# Fitting an antibody to an anti-sigma factor antagonist

A surface that mixes oily side chains with charged ones poses a chemical problem: a binder has to cover the first kind without stranding the second away from water. The site considered here, on an anti-sigma factor antagonist from Bacillota, is such a surface.

Target sequence: MEFKLESKNTDEFLVLYPMGELDVYNTKKFKEKSIKLYEKDKKDILFDCKELEYLDSTGLGSLIYILKEVEKNDNKIVIENLNPQIMKLFKITKLEDMFEIRG

Starting antibody Fv: VH: EVQLVQSGAEVKKPGASVKVSCKASGYTFTRLNIHWVRQAPGQGLEWIGGIKSYKGETVYRRKFQGRVTMTADTSTSTVYMELSSLRSEDTAVYYCARVTNLMIFAVWGQGTLVTVSS VL: DVQVTQSPSSLSASVGDRVTITCRSSQSLTVLGLLTRLSWYLHKPGKAPQLLIYEASTRASGVPDRFSGSGSGTDFTLTISSLQPEDFATYYCMQHSGSEYTFGQGTKVEIK

The predicted pose of the binder on its target:
Amino acid sequence: MEFKLESKNTDEFLVLYPMGELDVYNTKKFKEKSIKLYEKDKKDILFDCKELEYLDSTGLGSLIYILKEVEKNDNKIVIENLNPQIMKLFKITKLEDMFEIRG
Amino acid sequence: EVQLVQSGAEVKKPGASVKVSCKASGYTFTRLNIHWVRQAPGQGLEWIGGIKSYKGETVYRRKFQGRVTMTADTSTSTVYMELSSLRSEDTAVYYCARVTNLMIFAVWGQGTLVTVSS
Amino acid sequence: DVQVTQSPSSLSASVGDRVTITCRSSQSLTVLGLLTRLSWYLHKPGKAPQLLIYEASTRASGVPDRFSGSGSGTDFTLTISSLQPEDFATYYCMQHSGSEYTFGQGTKVEIK
């Protein structure tokens, strides 16, 4: 599946929908688009990962980059609907204490 | 920008409990992650645990598990740390601190001296 | 779990001296080459601790540029390039990579 990023604004969140595989071939565009959307209103970010099929260490690195940017404005990142393999990667790297992970 | 004001000094006997408060002002309480650190006389800094005010989720250092309870009261913007079964070695200055999502202890309360003596 | 050890435990120095403090971790604190879970704090008796450096090398807001941090993996250094009178204090590194967060034992910097 080709990687896609969709977005939606709510009162509380910039909601981002990464879809497909997030890896070295698309993490730069993912970061840039996410930051561009964030800068418009500087709200907390919610990643709805229901359609995210694959995430490698490069993809994790892009999430860390975005976290550091939103931290500058005292915002947080919430992540929902991680598949079990991606959730395991968060646990192994101990990133679940830096992101708010929801079911 | 956020300010943390702690309750005053306490003197306790061995076996008692102490409850220290940490009131937040100048910021949205529900976004706070508050951790507690102590320093006993002649010793270094020691992490105790923390609480996220949003859902009251807690983490405690294993050494204190079973003796420490942290709570949050959103109506008063106050976090509490209660330490039970006090011993003389629990004599220390106790600090609360606001912790960022990068686990940076960015803002600290003024400290609360707890003295445990017979 | 993860332990950090500071060196030296104390030192004497004069105003204007270059001071170097090291912190060694029992496990790597660097994640994906992007995140280093190590910070430095200054603590004076009767005052709250003060954040100096986070992510090993990033100065906190308002911290003078004479303070610098370096290192990755397991070996980290705090440097004060020209010691000032207000810098006489105890310095702590702290790791937050393990299941418990631990401070080093502290390095007391005293006036010579």

All structures and binding effects here are computed, not measured. Antibody residues are marked heavy or light and numbered sequentially along each chain. Each round modifies the working design, the best so far, which stays unchanged unless substitutions are carried forward.

## Loops against the helical face

Problem 1. Light L34 rests on target G61 and hydrogen-bonds through its backbone to K68, while light R37 bonds to the target backbone at T93 and K94. Is light L34G with light R37Y worth synthesizing for tighter binding?

Solution. No, it is predicted to bind far worse. No reliable pose emerges, though glycine's flexibility and the loss of arginine's hydrogen bonds are both plausible causes.

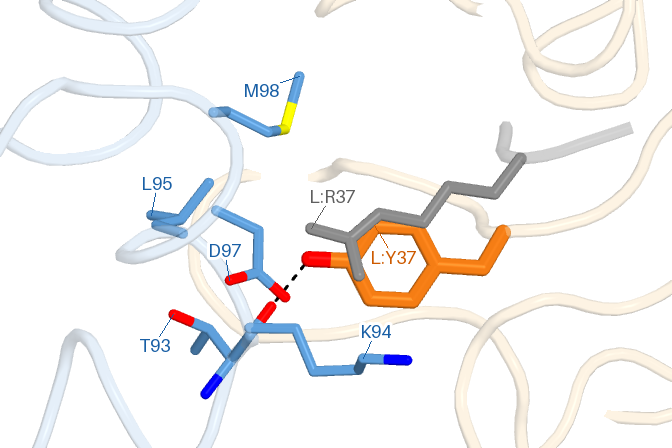
Light R37Y is shown with the old side chain gray, the new one orange, and target T93, K94, L95, D97 and M98 blue. These views use one predicted model apiece and draw its polar contacts as dashes; some don't hold up in repeat predictions, and the text doesn't count them.

Problem 2. Heavy L102 lies against target L67, E71 and M98, and light L34 against G61. If we swap in heavy L102P and light L34I, does the antibody hold on differently?

Solution. Yes, it is expected to lose much of its hold. Its placement is uncertain. Proline may distort the heavy loop, but the two effects cannot be separated.

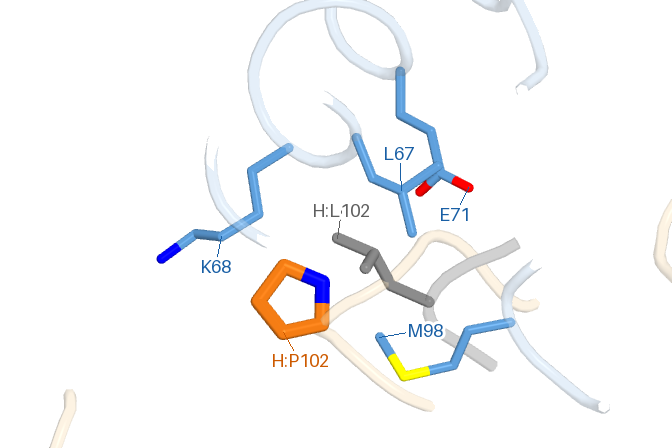
Heavy L102P is shown with target L67, K68, E71 and M98.

Problem 3. Heavy T100 and N101 both hydrogen-bond to target E71. Would heavy T100L with heavy N101S make a stronger or weaker binder?

Solution. Stronger, by prediction, and both substitutions are carried forward. Heavy L100 leans on target E71, while heavy S101 touches L67 and M98 and bonds to the M98 backbone. The backbones of heavy S101, L102 and M103 now bond to target E71. Cradling that carboxylate in main-chain amides probably outweighs the contacts lost by light L32 and R37.

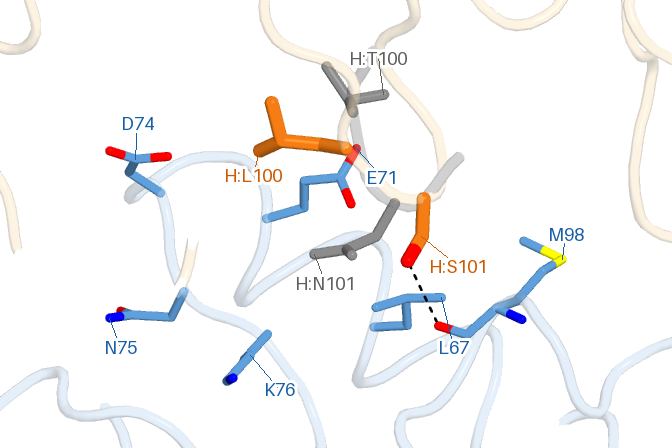
Heavy T100L and N101S are shown with target L67, E71, D74 and M98.

## Around target L67 and M98

Problem 4. Heavy S101 nestles against target L67 and M98. How would you rate reverting it, with heavy S101N?

Solution. Most likely very harmful to predicted binding. Asparagine keeps the hydrogen bonds but loses target L67, and the salt bridge from heavy R31 to target D44 disappears. Serine therefore matters alongside heavy L100, perhaps because its small size lets the loop settle.

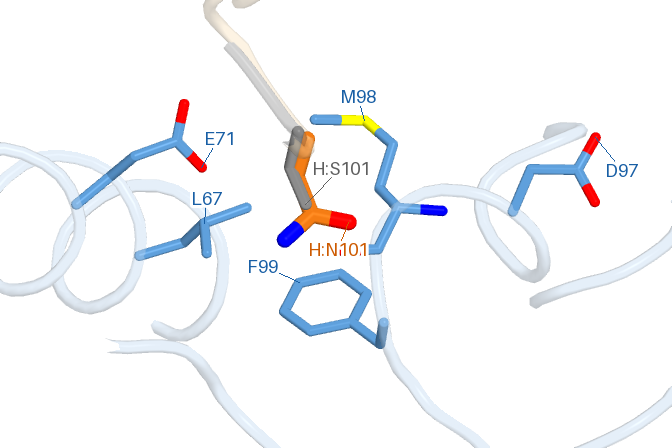
Heavy S101N is shown with target L67, E71 and M98.

Problem 5. Heavy R31 pairs with target D44 and touches K76, while heavy S101 bonds to the M98 backbone. What do heavy R31Y and S101H do to affinity?

Solution. They sharply lower predicted affinity. The tyrosine reaches target E12, F13 and K76, and the histidine adds K76, I77, F99 and E100. The wider contact apparently cannot repay the lost salt bridge and serine hydrogen bond.

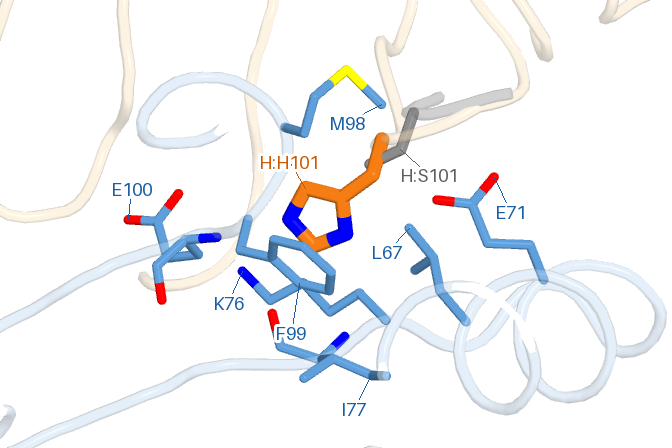
Heavy S101H is shown with target L67, K76, I77, M98, F99 and E100.

Problem 6. Heavy S101 touches nonpolar target L67 and M98. Is heavy S101F worth making for a tighter grip?

Solution. No, its computed binding is far worse. The ring extends to target F99 and E100 but cannot bond to the M98 backbone. This spot seems to suit a small polar group better than hydrophobic bulk.

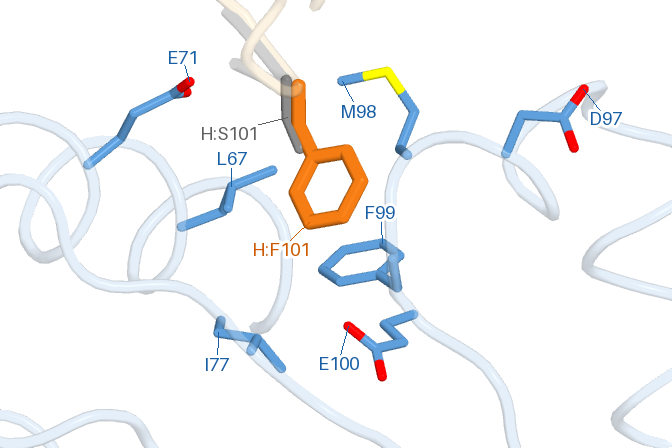
Heavy S101F is shown with target L67, M98, F99 and E100.

Problem 7. Light V31 grazes target T93, and light R37 now rests on M98. Does swapping in light V31I and R37Y change the hold?

Solution. Yes, the predicted hold is much weaker, with no dependable structure to explain why. Light R37Y also appears in round 1, which casts suspicion on it, but it is never tested alone.

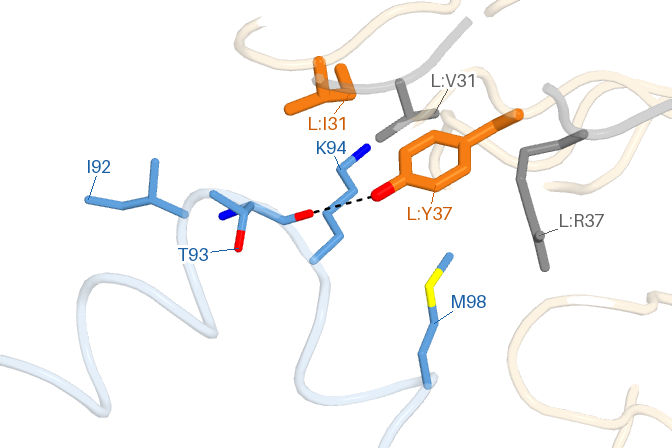
Light V31I and R37Y are shown with target I92, T93, K94 and M98.

## Heavy loops and the acidic residues

Problem 8. Heavy R98 forms a salt bridge with target D74, and heavy L102 contacts L67, K68, E71 and M98. Would heavy R98S with L102M bind more strongly or more weakly?

Solution. Far more weakly, according to the prediction. The pose is unresolved, but serine cannot supply the charge, and flexible methionine may fit less snugly than leucine.

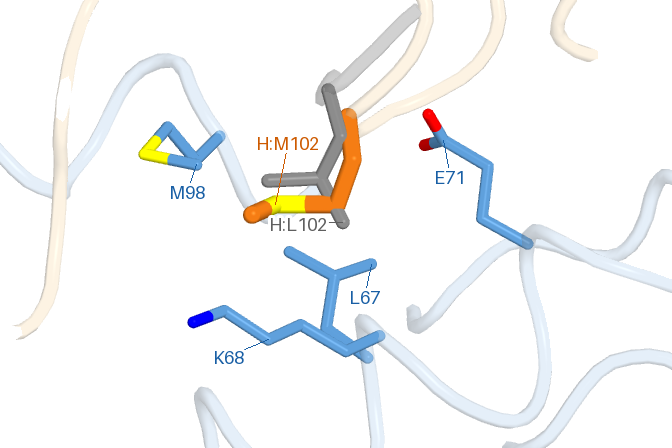
Heavy L102M, laid onto the earlier design's pose, is shown with target L67, K68, E71 and M98.

Problem 9. Heavy R31 pairs with target D44, and heavy S101 bonds to the M98 backbone. How do heavy R31K and S101V rate together?

Solution. Very harmful to modelled binding. Lysine preserves the salt bridge and bonds to the target D74 backbone. Valine still touches target L67 and M98 but has no hydroxyl for the M98 bond, making it the likelier cause.

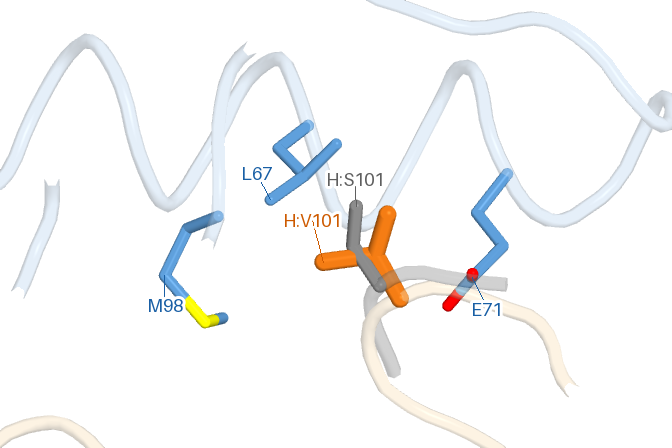
Heavy S101V is shown with target L67, E71 and M98.

Problem 10. Heavy R98 pairs with target D74, while heavy M103 touches E71 and bonds to it through the backbone. What do heavy R98I and M103H do to affinity?

Solution. Predicted affinity falls steeply. Isoleucine finds no lasting partner, histidine turns to target D97 and M98, and heavy S101 lets go of M98. A salt bridge gained between light E55 and target K68 seems too little compensation for the disturbed loop.

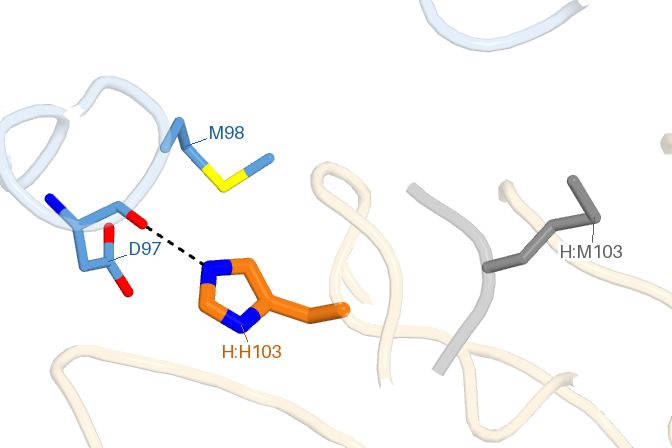
Heavy M103H is shown with target D97 and M98, the old binder laid onto the new pose.

Problem 11. Heavy R98 meets target D74, and heavy L100 leans on E71. Is heavy R98T with L100I worth synthesizing for tighter binding?

Solution. No, it is expected to bind far worse, and no trustworthy pose results. Rounds 8 and 10 also remove this arginine, which suggests that its salt bridge matters, although another substitution accompanies it each time.

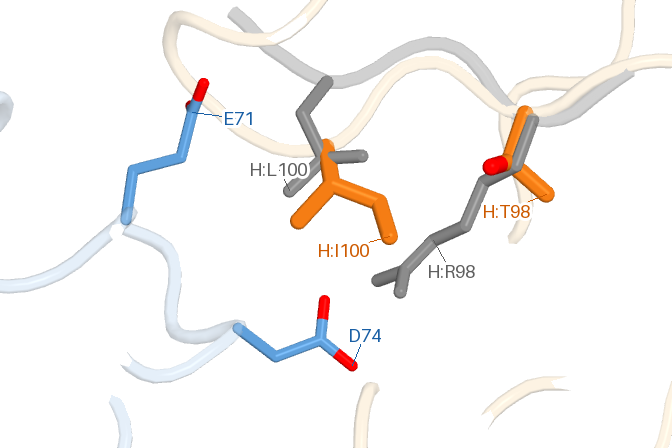
Heavy R98T and L100I, laid onto the earlier design's pose, are shown with target E71 and D74.

## The target loop from D74 to K76

Problem 12. Heavy L32 makes no consistent contact with the target. If we swap in heavy L32H, does the antibody hold on differently?

Solution. Yes, it is predicted to hold on better, and the substitution joins the working design. Histidine lies against target D74 and bonds to its backbone. The polar ring probably supplies a partner for that loop, as leucine's side chain cannot.

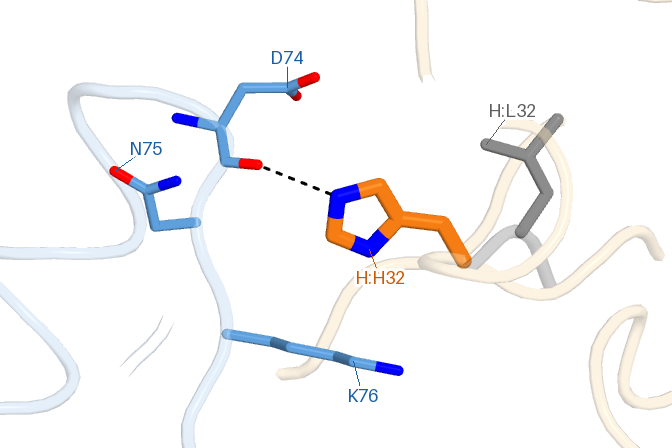
Heavy L32H is shown with target D74, N75 and K76.

Problem 13. Heavy R31 engages target D44 and K76, while light S97 has no steady partner on the target. Would heavy R31K with light S97L be stronger or weaker?

Solution. Stronger in the prediction, so both are carried forward. Lysine keeps the salt bridge to target D44 and the backbone bond to K76, and adds a bond to the D74 backbone. Light L97 settles against target K94. Either could explain the gain, and the tolerance of lysine here points further toward valine as the trouble in round 9.

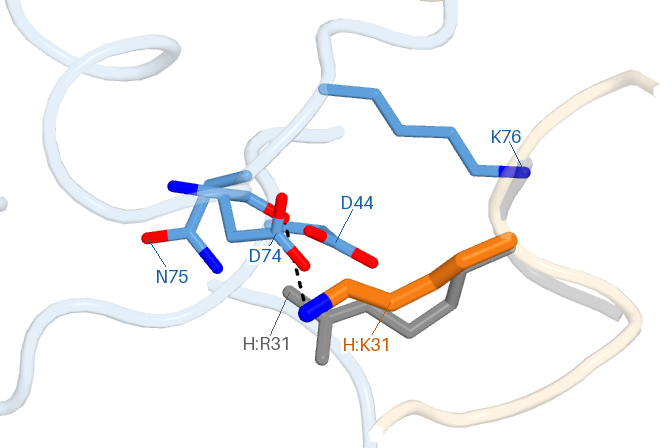
Heavy R31K is shown with target D44, D74, N75 and K76.

## The helix from G61 to E71

Problem 14. Light L34 covers target G61 and I64 and bonds through its backbone to K68. How would you rate light L34F?

Solution. Most likely harmful to predicted binding. Phenylalanine covers the same residues, but the bond to target K68 is lost, as is the one from heavy K31 to target K76. The larger ring may nudge the antibody out of position.

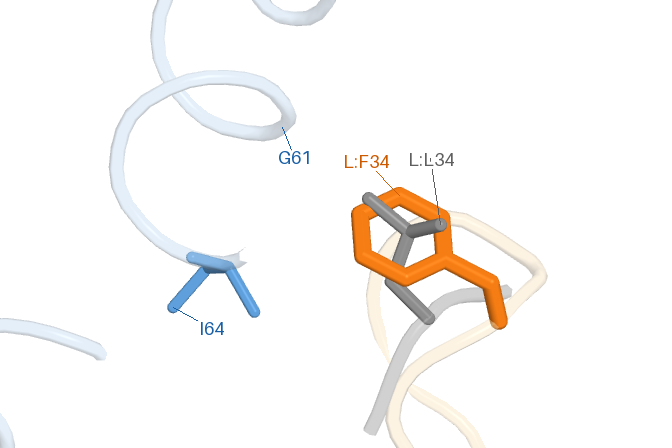
Light L34F is shown with target G61 and I64.

Problem 15. Heavy Y27 only brushes target D74, while heavy L102 sits among L67, K68, E71 and M98. What do heavy Y27R and L102H do to affinity?

Solution. They greatly lower computed affinity. Arginine gains a salt bridge to target D74, but histidine gives up L67 and M98, and heavy K31 and H32 each lose hydrogen bonding. Placing a polar ring at this partly oily spot is a plausible cause.

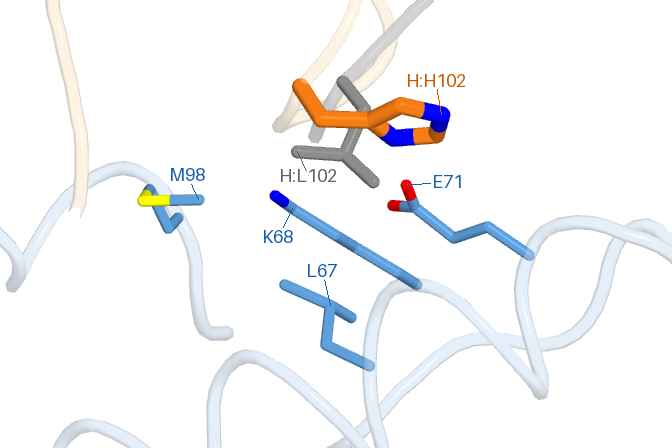
Heavy L102H is shown with target L67, K68, E71 and M98.

Problem 16. Heavy M103 helps hold target E71, and light L35 covers I64 and M98. Is heavy M103H with light L35K worth making for tighter binding?

Solution. No, predicted binding is far worse. Histidine makes no stable contact, and lysine keeps target M98 but loses I64. Heavy S101 gains a bond to target E71, yet the lost packing and a charge beside nonpolar residues probably cost more.

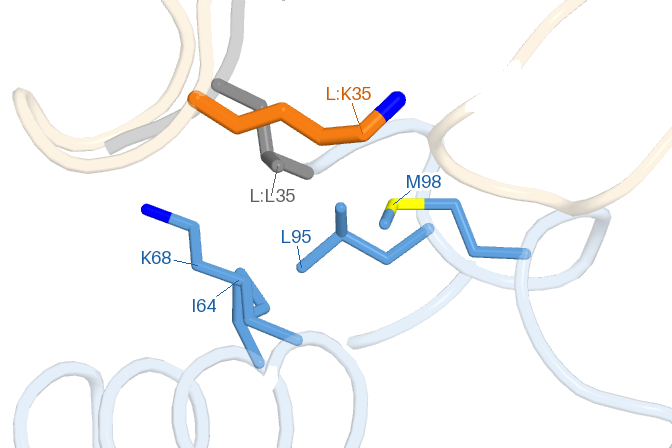
Light L35K is shown with target I64, K68, L95 and M98.

## The whole interface

The best design is the one from round 13, carrying heavy R31K, L32H, T100L and N101S and light S97L. It is predicted to bind far better than the start, with a confidently modelled interface.

Final sequence: VH: EVQLVQSGAEVKKPGASVKVSCKASGYTFTKHNIHWVRQAPGQGLEWIGGIKSYKGETVYRRKFQGRVTMTADTSTSTVYMELSSLRSEDTAVYYCARVLSLMIFAVWGQGTLVTVSS VL: DVQVTQSPSSLSASVGDRVTITCRSSQSLTVLGLLTRLSWYLHKPGKAPQLLIYEASTRASGVPDRFSGSGSGTDFTLTISSLQPEDFATYYCMQHLGSEYTFGQGTKVEIK

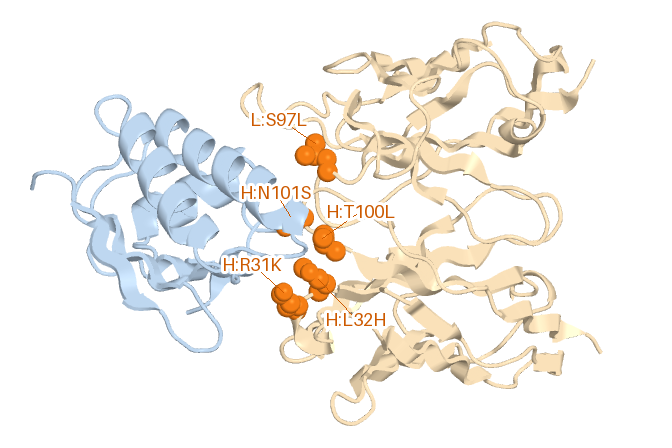
The final complex is shown with the target pale blue, the antibody pale orange, and side chains that differ from the start as orange spheres.

The predictions favor a heavy loop whose backbone cradles target E71, with leucine at heavy 100 and 102, methionine at heavy 103 and a small, hydrogen-bonding serine at heavy 101. Nearby, they favor positive charges at heavy 31 and 98, facing target D44 and D74 respectively, and histidine at heavy 32 for the D74 backbone. Leucines at light 34, 35 and 97 cover target G61, I64, M98 and K94, with light R37 also resting on M98.

The clearest things to avoid are larger side chains at heavy 101 and phenylalanine at light 34. Paired substitutions also warn, less directly, against replacing heavy R98, L102 or M103, or light L35 or R37. At this site, touching more of the target does not by itself improve predicted binding.